The target is a carboxypeptidase regulatory-like domain-containing protein from Blastopirellula.

Target sequence: MPKTNFTNRKPLCSAARSSLWVCGLLAFAGCGGSTYDVAPVKGQVTLDGEPIPQTSVMFLPDSGRPAVAITDEQGNYELAYTRDSRGAPPGIYRVEISTAALLSFPKPSDEKFPARYNTETELVYEVKDEINLIDFHLQKK

Starting antibody Fv, with the heavy and light chains each numbered sequentially: VH: EVQLQQSGTVLARPGASVKMSCEASGYTLTKYIVHWVKQRPGQGLEWIGAINDALLFVSYIQKFKGKAKLTAVTSTTSVYMELSSLTNEDSAVYYCTLRDNEDGRAYWGQGTLVTVSA VL: EIVLTQSPVTLSVTPGDSVSLSCRASRDVDSYFHWFQQTSHESPRLLIKYASELASGIPSRFSGSGSGTDFTLSINSVETEDFGMYFCQQGYFRQATFGGGTKLEIK

Predicted starting complex, target first:
């Protein structure tokens, strides 16, 4: 929300620019800190175009607590950080997507997603200090 | 190799609550489901439930819903079970266990003895 | 809840005998079926996973078979350290249950 009186102290905090006299332009409204301690993250998981329900989505930081979700019947998810907070702290995450992770005693055949999306994940995403819409439209091959 | 260390023996009165712990040495619990099992003296094994707090996952068999509460602290290697409204039927050894699907082994704690007496 | 019924309740044998223990599930559990041994008041030990796979470190005299609802644990030439309790477990989906156990005792 960038609209008050001001100078902008950070490059990521945009404010309305004064259109004239660019020479005298004040940078926009400052953002002195983060907007979200835990930023919202939602999206959909598909495999070869098919929404996959009952799938764990785990955002793993370099250190600290992961954020997680389970997809619904339409493959949609919303991350939870704790039982009482939704989202993930802004930062860089490795993401693991798995159907087997929620089973008491999974067999290898219970995993619908290739290893490059879970045990050997190649998924790396940034959670930004804003509402994040991140879809995982994945391929079996 | 995983070792699961459980908290010590508990002596409790009927109606009380007890909280016991299970700690994995040298292991993060983020990828493992920890199961809890009850064994009364001279009797068989009863599955209580399982937890993976990083996945916000908890499951109980119906008999133990409302009796047992599983929690975890993801910044440590510990999970906990709390038993409420204790009766003599809760006197048992309680085990925590996990299965590592990569090495094909099951790891069990040494058990926590709970004795409920008036 | 899936009920597991083990038989026999007790089996008395002499070392060197070969034995089979049975477990029946009240519903089809595919191969999400496991066998455990408890030879003392210590923690149980996994013997067989997924009906027929020998767990790591378990002697080859143990074997398992079955699928669906009927499962068997076999011990070829029982050794003295094998006496104790044997439990079957189903782990279908997000829960588990155990059978009542079979006591293997020296005759």

All structures and binding effects here are computed rather than measured, so they could be mistaken.

True or false: a candidate with heavy R99→T and light Y32→P would bind the target better than the starting design.

Prediction: False, it would do far worse. In the starting design, heavy R99 in CDR-H3 rests against target F105, while light Y32 in CDR-L1 lies against target K107 and hydrogen-bonds to target D110. The candidate has no reliable modelled pose, so its contacts can't be read. Losing two long side chains may strip support from this stretch of the target, but neither change can be blamed alone.

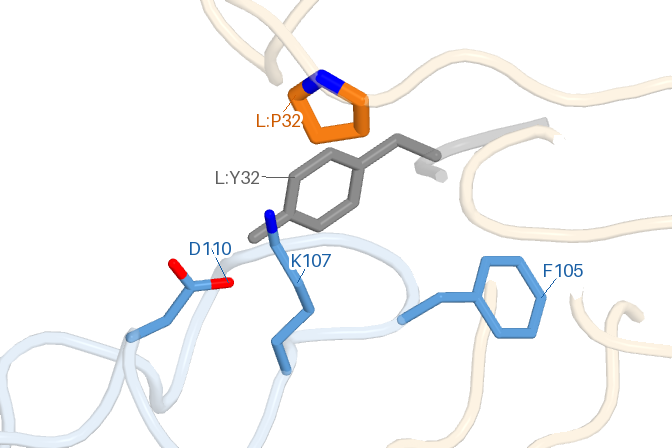
Light Y32→P near target F105, K107 and D110, with the old side chain in gray, the new one in orange and target residues in blue. Throughout, dashed lines are the polar contacts of just the one model drawn; the text goes by what most predictions agree on, which may be fewer bonds.

Would you expect heavy L55→Y, heavy L56→P and light Y32→H to help the antibody engage the target?

Prediction: No, they should hinder it. In CDR-H2, heavy L55 touches target M58 and A101, whereas tyrosine keeps only M58. Heavy L56 covers target V68, A80 and T82, whereas proline sits against M58 and V68. Light H32 retains the bond to target D110 but loses K107. Hydrogen bonds also vanish from heavy T74 to target R65 and from the light F93 backbone to target S104. The original leucines seem to fit better, though the three effects can't be separated.

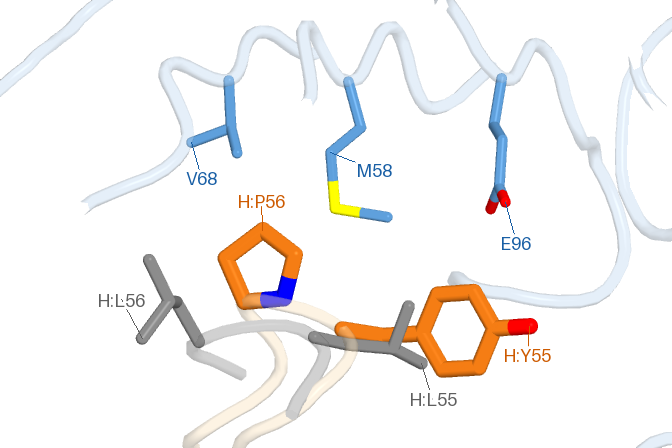
Heavy L55→Y and L56→P near target M58, V68 and E96, with the old binder overlaid on the new pose.

Can heavy L56→R, light Y50→K and light G91→D be regarded as beneficial?

Prediction: No, together they are detrimental. Heavy R56 gives up leucine's packing for a hydrogen bond to the target R83 backbone, and brings its positive charge near target R86. In CDR-L2, light K50 keeps the tyrosine's contacts except its bond to the target F105 backbone. In CDR-L3, light D91 bonds to target S104, which glycine only grazed. The pose shifts, and heavy H35 loses target S104 and F105. Charge repulsion and lost packing plausibly outweigh the new bonds.

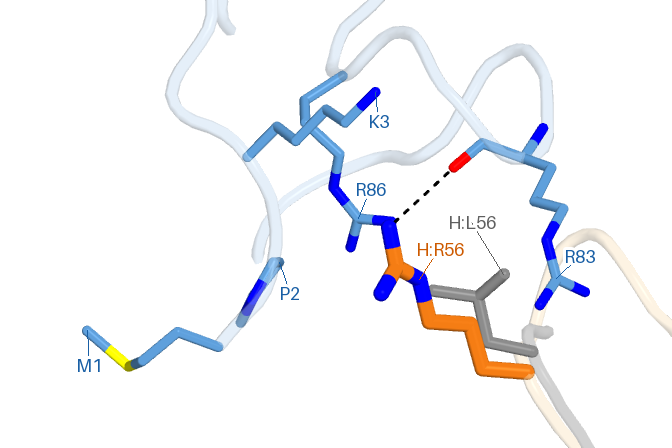
Heavy L56→R with target M1, P2, K3, R83 and R86, the old binder overlaid on the new pose.

Suppose the budget covers only candidates that improve binding. Does heavy I33→M qualify?

Prediction: It qualifies, as modelled binding goes up. Heavy I33 in CDR-H1 only skims the target loop from A101 to S104. Methionine, longer and more flexible, settles against target L102, and heavy L55 and F57 now touch that leucine too. The gain probably comes from this small hydrophobic cluster. With M33, the candidate becomes the best design so far.

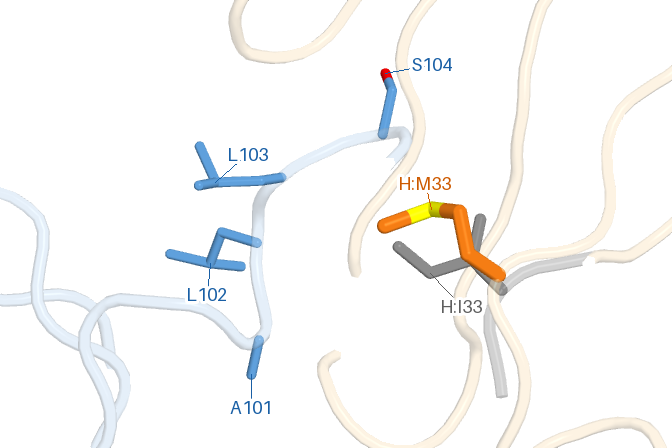
Heavy I33→M beside target A101, L102, L103 and S104.

Is binding diminished in a candidate with heavy H35→Y, light R94→T and light Q95→N?

Prediction: Yes, it is diminished. Heavy H35 packs against target S104 and F105, while tyrosine offers just a hydrogen bond to S104. In CDR-L3, light R94 bonds to target Q54 and touches L102, and the backbones of light R94 and Q95 both bond to target S104. Neither shorter replacement holds a lasting contact. Heavy L55 and F57 also let go of target L102, and a new salt bridge from heavy D53 to target R83 apparently can't compensate.

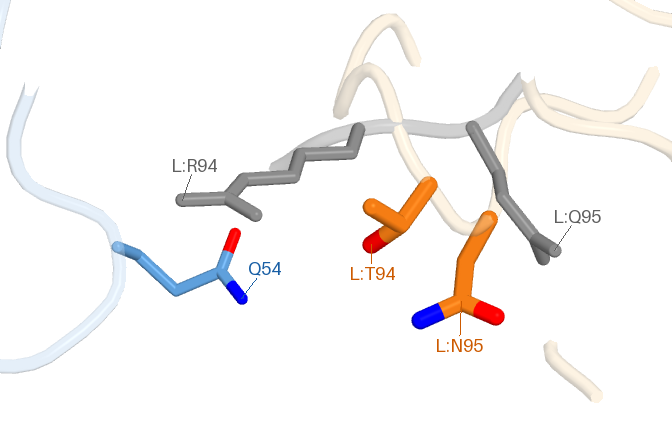
Light R94→T and Q95→N near target Q54, with the old binder overlaid on the new pose.

True or false: heavy H35→K alone would outperform the best design so far.

Prediction: False, it would fall far short. The histidine ring lies against target S104 and F105, and with lysine no dependable pose emerges. Since this is a single change, the loss traces to heavy position 35. A compact ring likely suits this spot better than a long, charged chain.

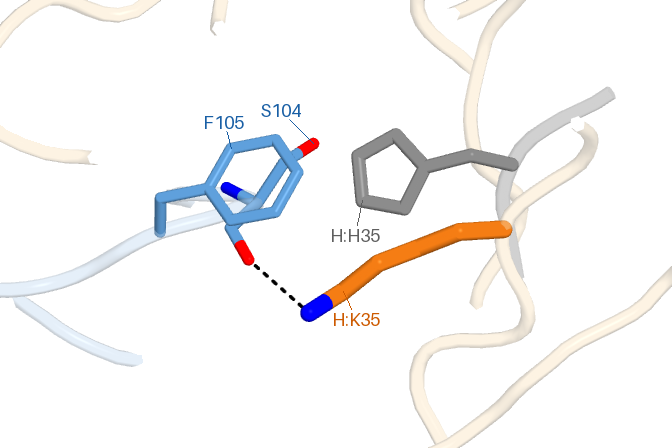
Heavy H35→K beside target S104 and F105.

Would you expect heavy F57→N to help engagement?

Prediction: No, it should weaken it. Heavy F57 in CDR-H2 leans on the side of target L102, while asparagine hydrogen-bonds to that residue's backbone. Heavy M33 and L55 lose their hold on L102 as well. The phenyl ring appears to keep the hydrophobic cluster together, which a polar bond doesn't do.

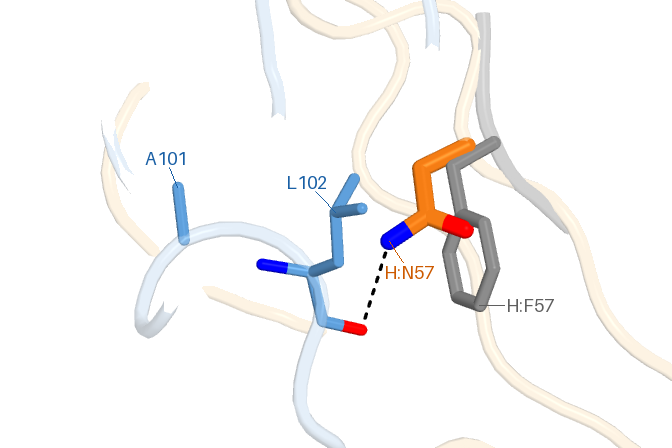
Heavy F57→N near target A101 and L102.

Can heavy R99→Y, light Y50→N and light F93→I be considered beneficial?

Prediction: Yes, the set is beneficial. Heavy Y99 takes over arginine's contact with target F105, now ring against ring. Light N50 keeps the bond to the target F105 backbone and the contact with K107, but drops the F105 packing and the bond to P106. Light I93 loses phenylalanine's backbone bonds to target S104, yet extends its packing from L103 to Q54 and L102.

Nearby, heavy H35 bonds to target S104, and light L46 meets target F105 as heavy H35 and light Q89 leave it. Better packing along this loop may explain the gain, though no one change can claim it. All three carry forward.

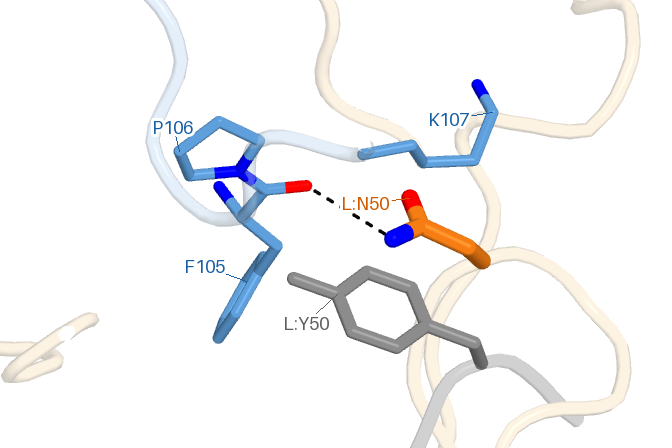
Light Y50→N beside target F105, P106 and K107.

If only improved binders make the cut, does a candidate with light S31→A, E53→D and Y92→F qualify?

Prediction: It doesn't, as computed binding goes down. Light S31 in CDR-L1 hydrogen-bonds to target K107, which alanine's methyl group cannot do. Light E53 only brushes that lysine, and the shorter aspartate makes no stable contact. Light F92 touches target L103 just as tyrosine does, while heavy F57 slips off target L102. Leaving K107 with less polar support is one likely cost.

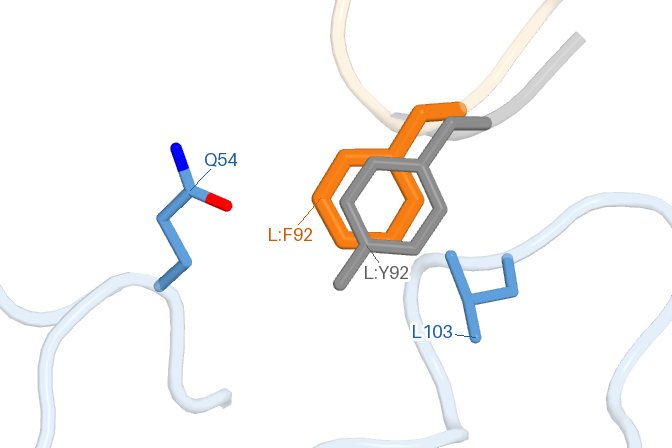
Light Y92→F near target Q54 and L103.

Is binding diminished by heavy Y99→H with light S31→K and Y92→R?

Prediction: Yes, severely. Heavy H99 still touches target F105, but light K31 replaces the bond to target K107 with a glancing contact between like charges. Light R92 abandons the tyrosine's packing against target L103. The pose moves, costing the bond from heavy H35 to target S104, although light D30 gains a salt bridge to K107. Positive charge probably suits neither light position, given their lysine and leucine neighbours on the target.

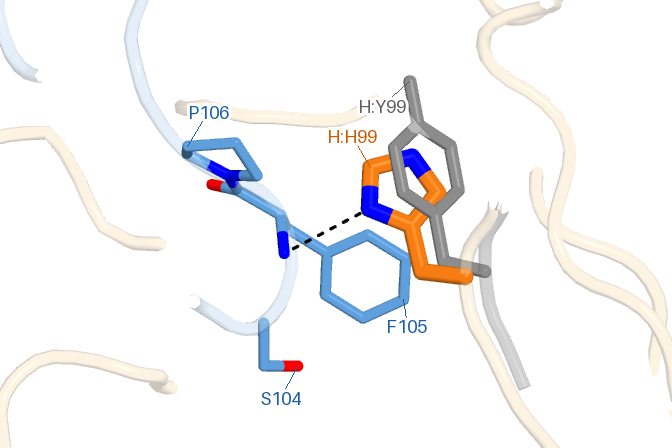
Heavy Y99→H near target S104, F105 and P106, with the old binder overlaid on the new pose.

True or false: heavy K31→N with light S31→D would beat the best design so far.

Prediction: True, it would. At this stage heavy position 31, in CDR-H1, has no persistent target contact as either lysine or asparagine. Light D31 turns serine's hydrogen bond to target K107 into a salt bridge, and light framework residue F36 comes against target F105. Charge pairing is the likelier explanation, consistent with the poorer candidates carrying alanine or lysine there, but it isn't tested alone. Both changes are kept.

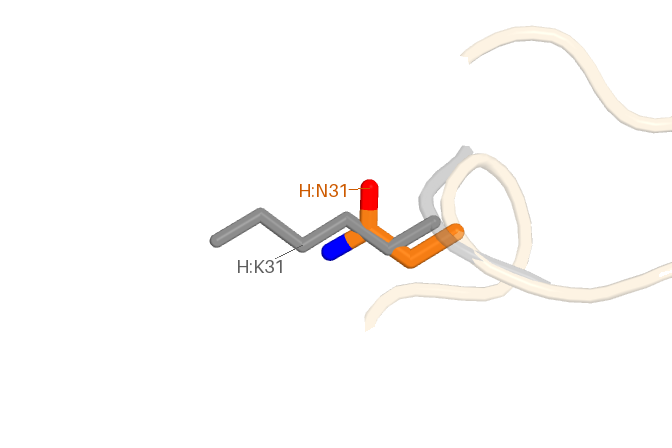
Heavy K31→N, with no target residue close enough to be drawn.

Would you expect heavy Y99→F, light N50→T and light Q89→L to help?

Prediction: No, they should hinder engagement badly. Heavy Y99 by now touches both target F105 and P106, and phenylalanine keeps only F105. Light T50 loses asparagine's bond to the target F105 backbone and its contact with K107. Light Q89 in CDR-L3 hardly reaches target F105, and leucine finds no steady partner. Light K49 also loses target F105, and light I93 loses target Q54 and L102. These modest-looking substitutions seem to loosen the grip along the loop.

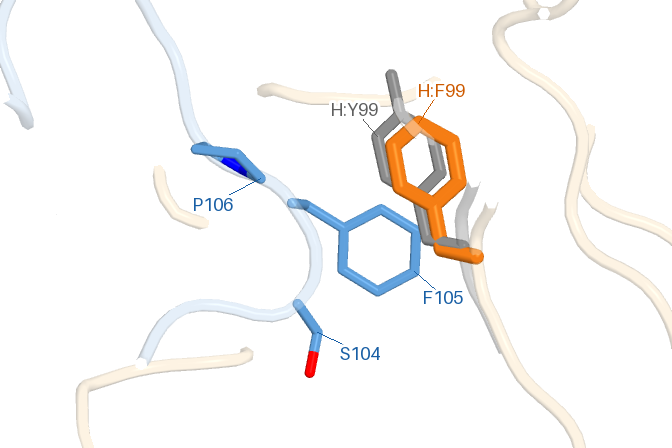
Heavy Y99→F beside target S104, F105 and P106.

Can heavy A54→I be regarded as beneficial?

Prediction: No, it is essentially inconsequential. Heavy A54 in CDR-H2 grazes target M58 and V68. Isoleucine also approaches target R65 and P66, but all its contacts stay faint. There seems to be room for the bulk without a snug fit, and the best design so far keeps its alanine.

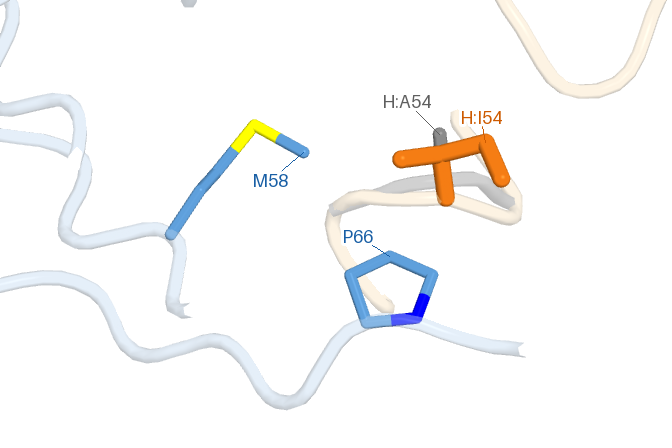
Heavy A54→I near target M58 and P66.

On a budget reserved for improvements, do heavy T28→S, N52→K and A54→I qualify?

Prediction: They do, as modelled binding rises. Neither threonine nor serine at heavy position 28 engages the target steadily. In CDR-H2, heavy N52 barely reaches target A101, whereas the longer lysine hydrogen-bonds to its backbone. The pose shifts, heavy I54 now presses against target M58 and P66, and heavy L55 meets target L102, while light F36 leaves target F105. Since isoleucine alone made little difference, the gain seems to need its companions, perhaps through K52 repositioning the loop. All three changes stay.

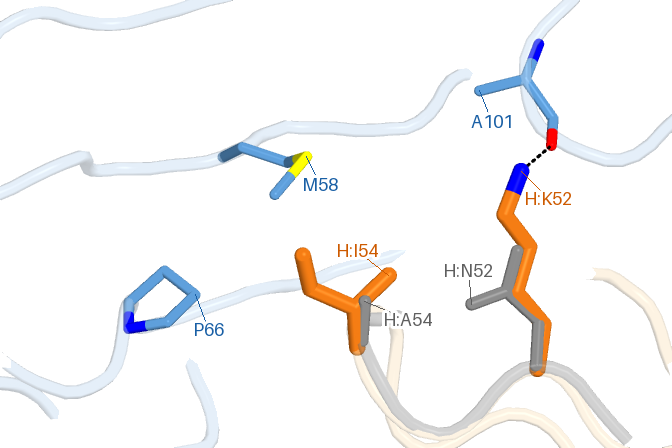
Heavy A54→I and N52→K with target M58, P66 and A101.

This candidate is the best overall, predicted to bind far better than the start and with a confidently modelled interface. It carries heavy T28→S, K31→N, I33→M, N52→K, A54→I and R99→Y, plus light S31→D, Y50→N and F93→I.

Final sequence: VH: EVQLQQSGTVLARPGASVKMSCEASGYSLTNYMVHWVKQRPGQGLEWIGAIKDILLFVSYIQKFKGKAKLTAVTSTTSVYMELSSLTNEDSAVYYCTLYDNEDGRAYWGQGTLVTVSA VL: EIVLTQSPVTLSVTPGDSVSLSCRASRDVDDYFHWFQQTSHESPRLLIKNASELASGIPSRFSGSGSGTDFTLSINSVETEDFGMYFCQQGYIRQATFGGGTKLEIK

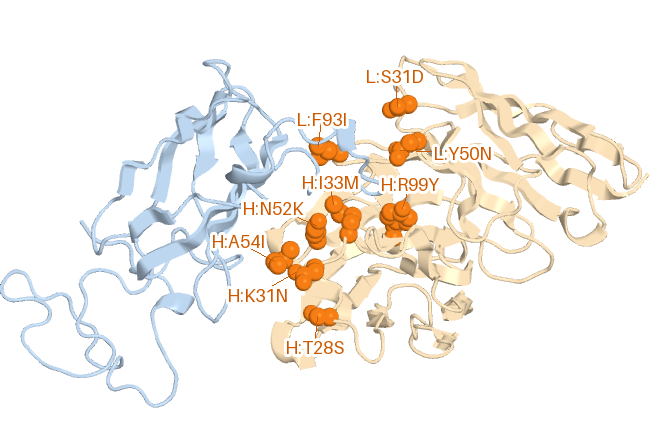
The whole final complex, with the target in pale blue, the binder in pale orange and side chains that differ from the start as orange spheres.

The predictions favor a binder that wraps the target loop from A101 to K107. Target L102 wants hydrophobic company from heavy M33, L55 and F57 and light I93, while target L103 takes light Y92 and I93. Heavy H35 suits target S104, and heavy Y99 covers target F105 and P106, with light H34, L46 and K49 also around F105. Polar groups belong where they have partners: heavy K52 and light N50 at the loop's backbone, acidic light D31 at target K107, light Y32 at target D110 and light R94 at target Q54. Beside the loop, aliphatic side chains at heavy 54 to 56 suit target M58, P66, V68, A80 and T82, flanked by heavy D53 at target R83 and heavy T74 at target R65.

The clearest things to avoid, each tested alone, are lysine at heavy 35 and trading the ring at heavy 57 for asparagine. With less certainty, because they come in combinations, the predictions also disfavor positive charge at heavy 56, light 31 or light 92, proline at heavy 56 or light 32, and shorter side chains at light 94 and 95.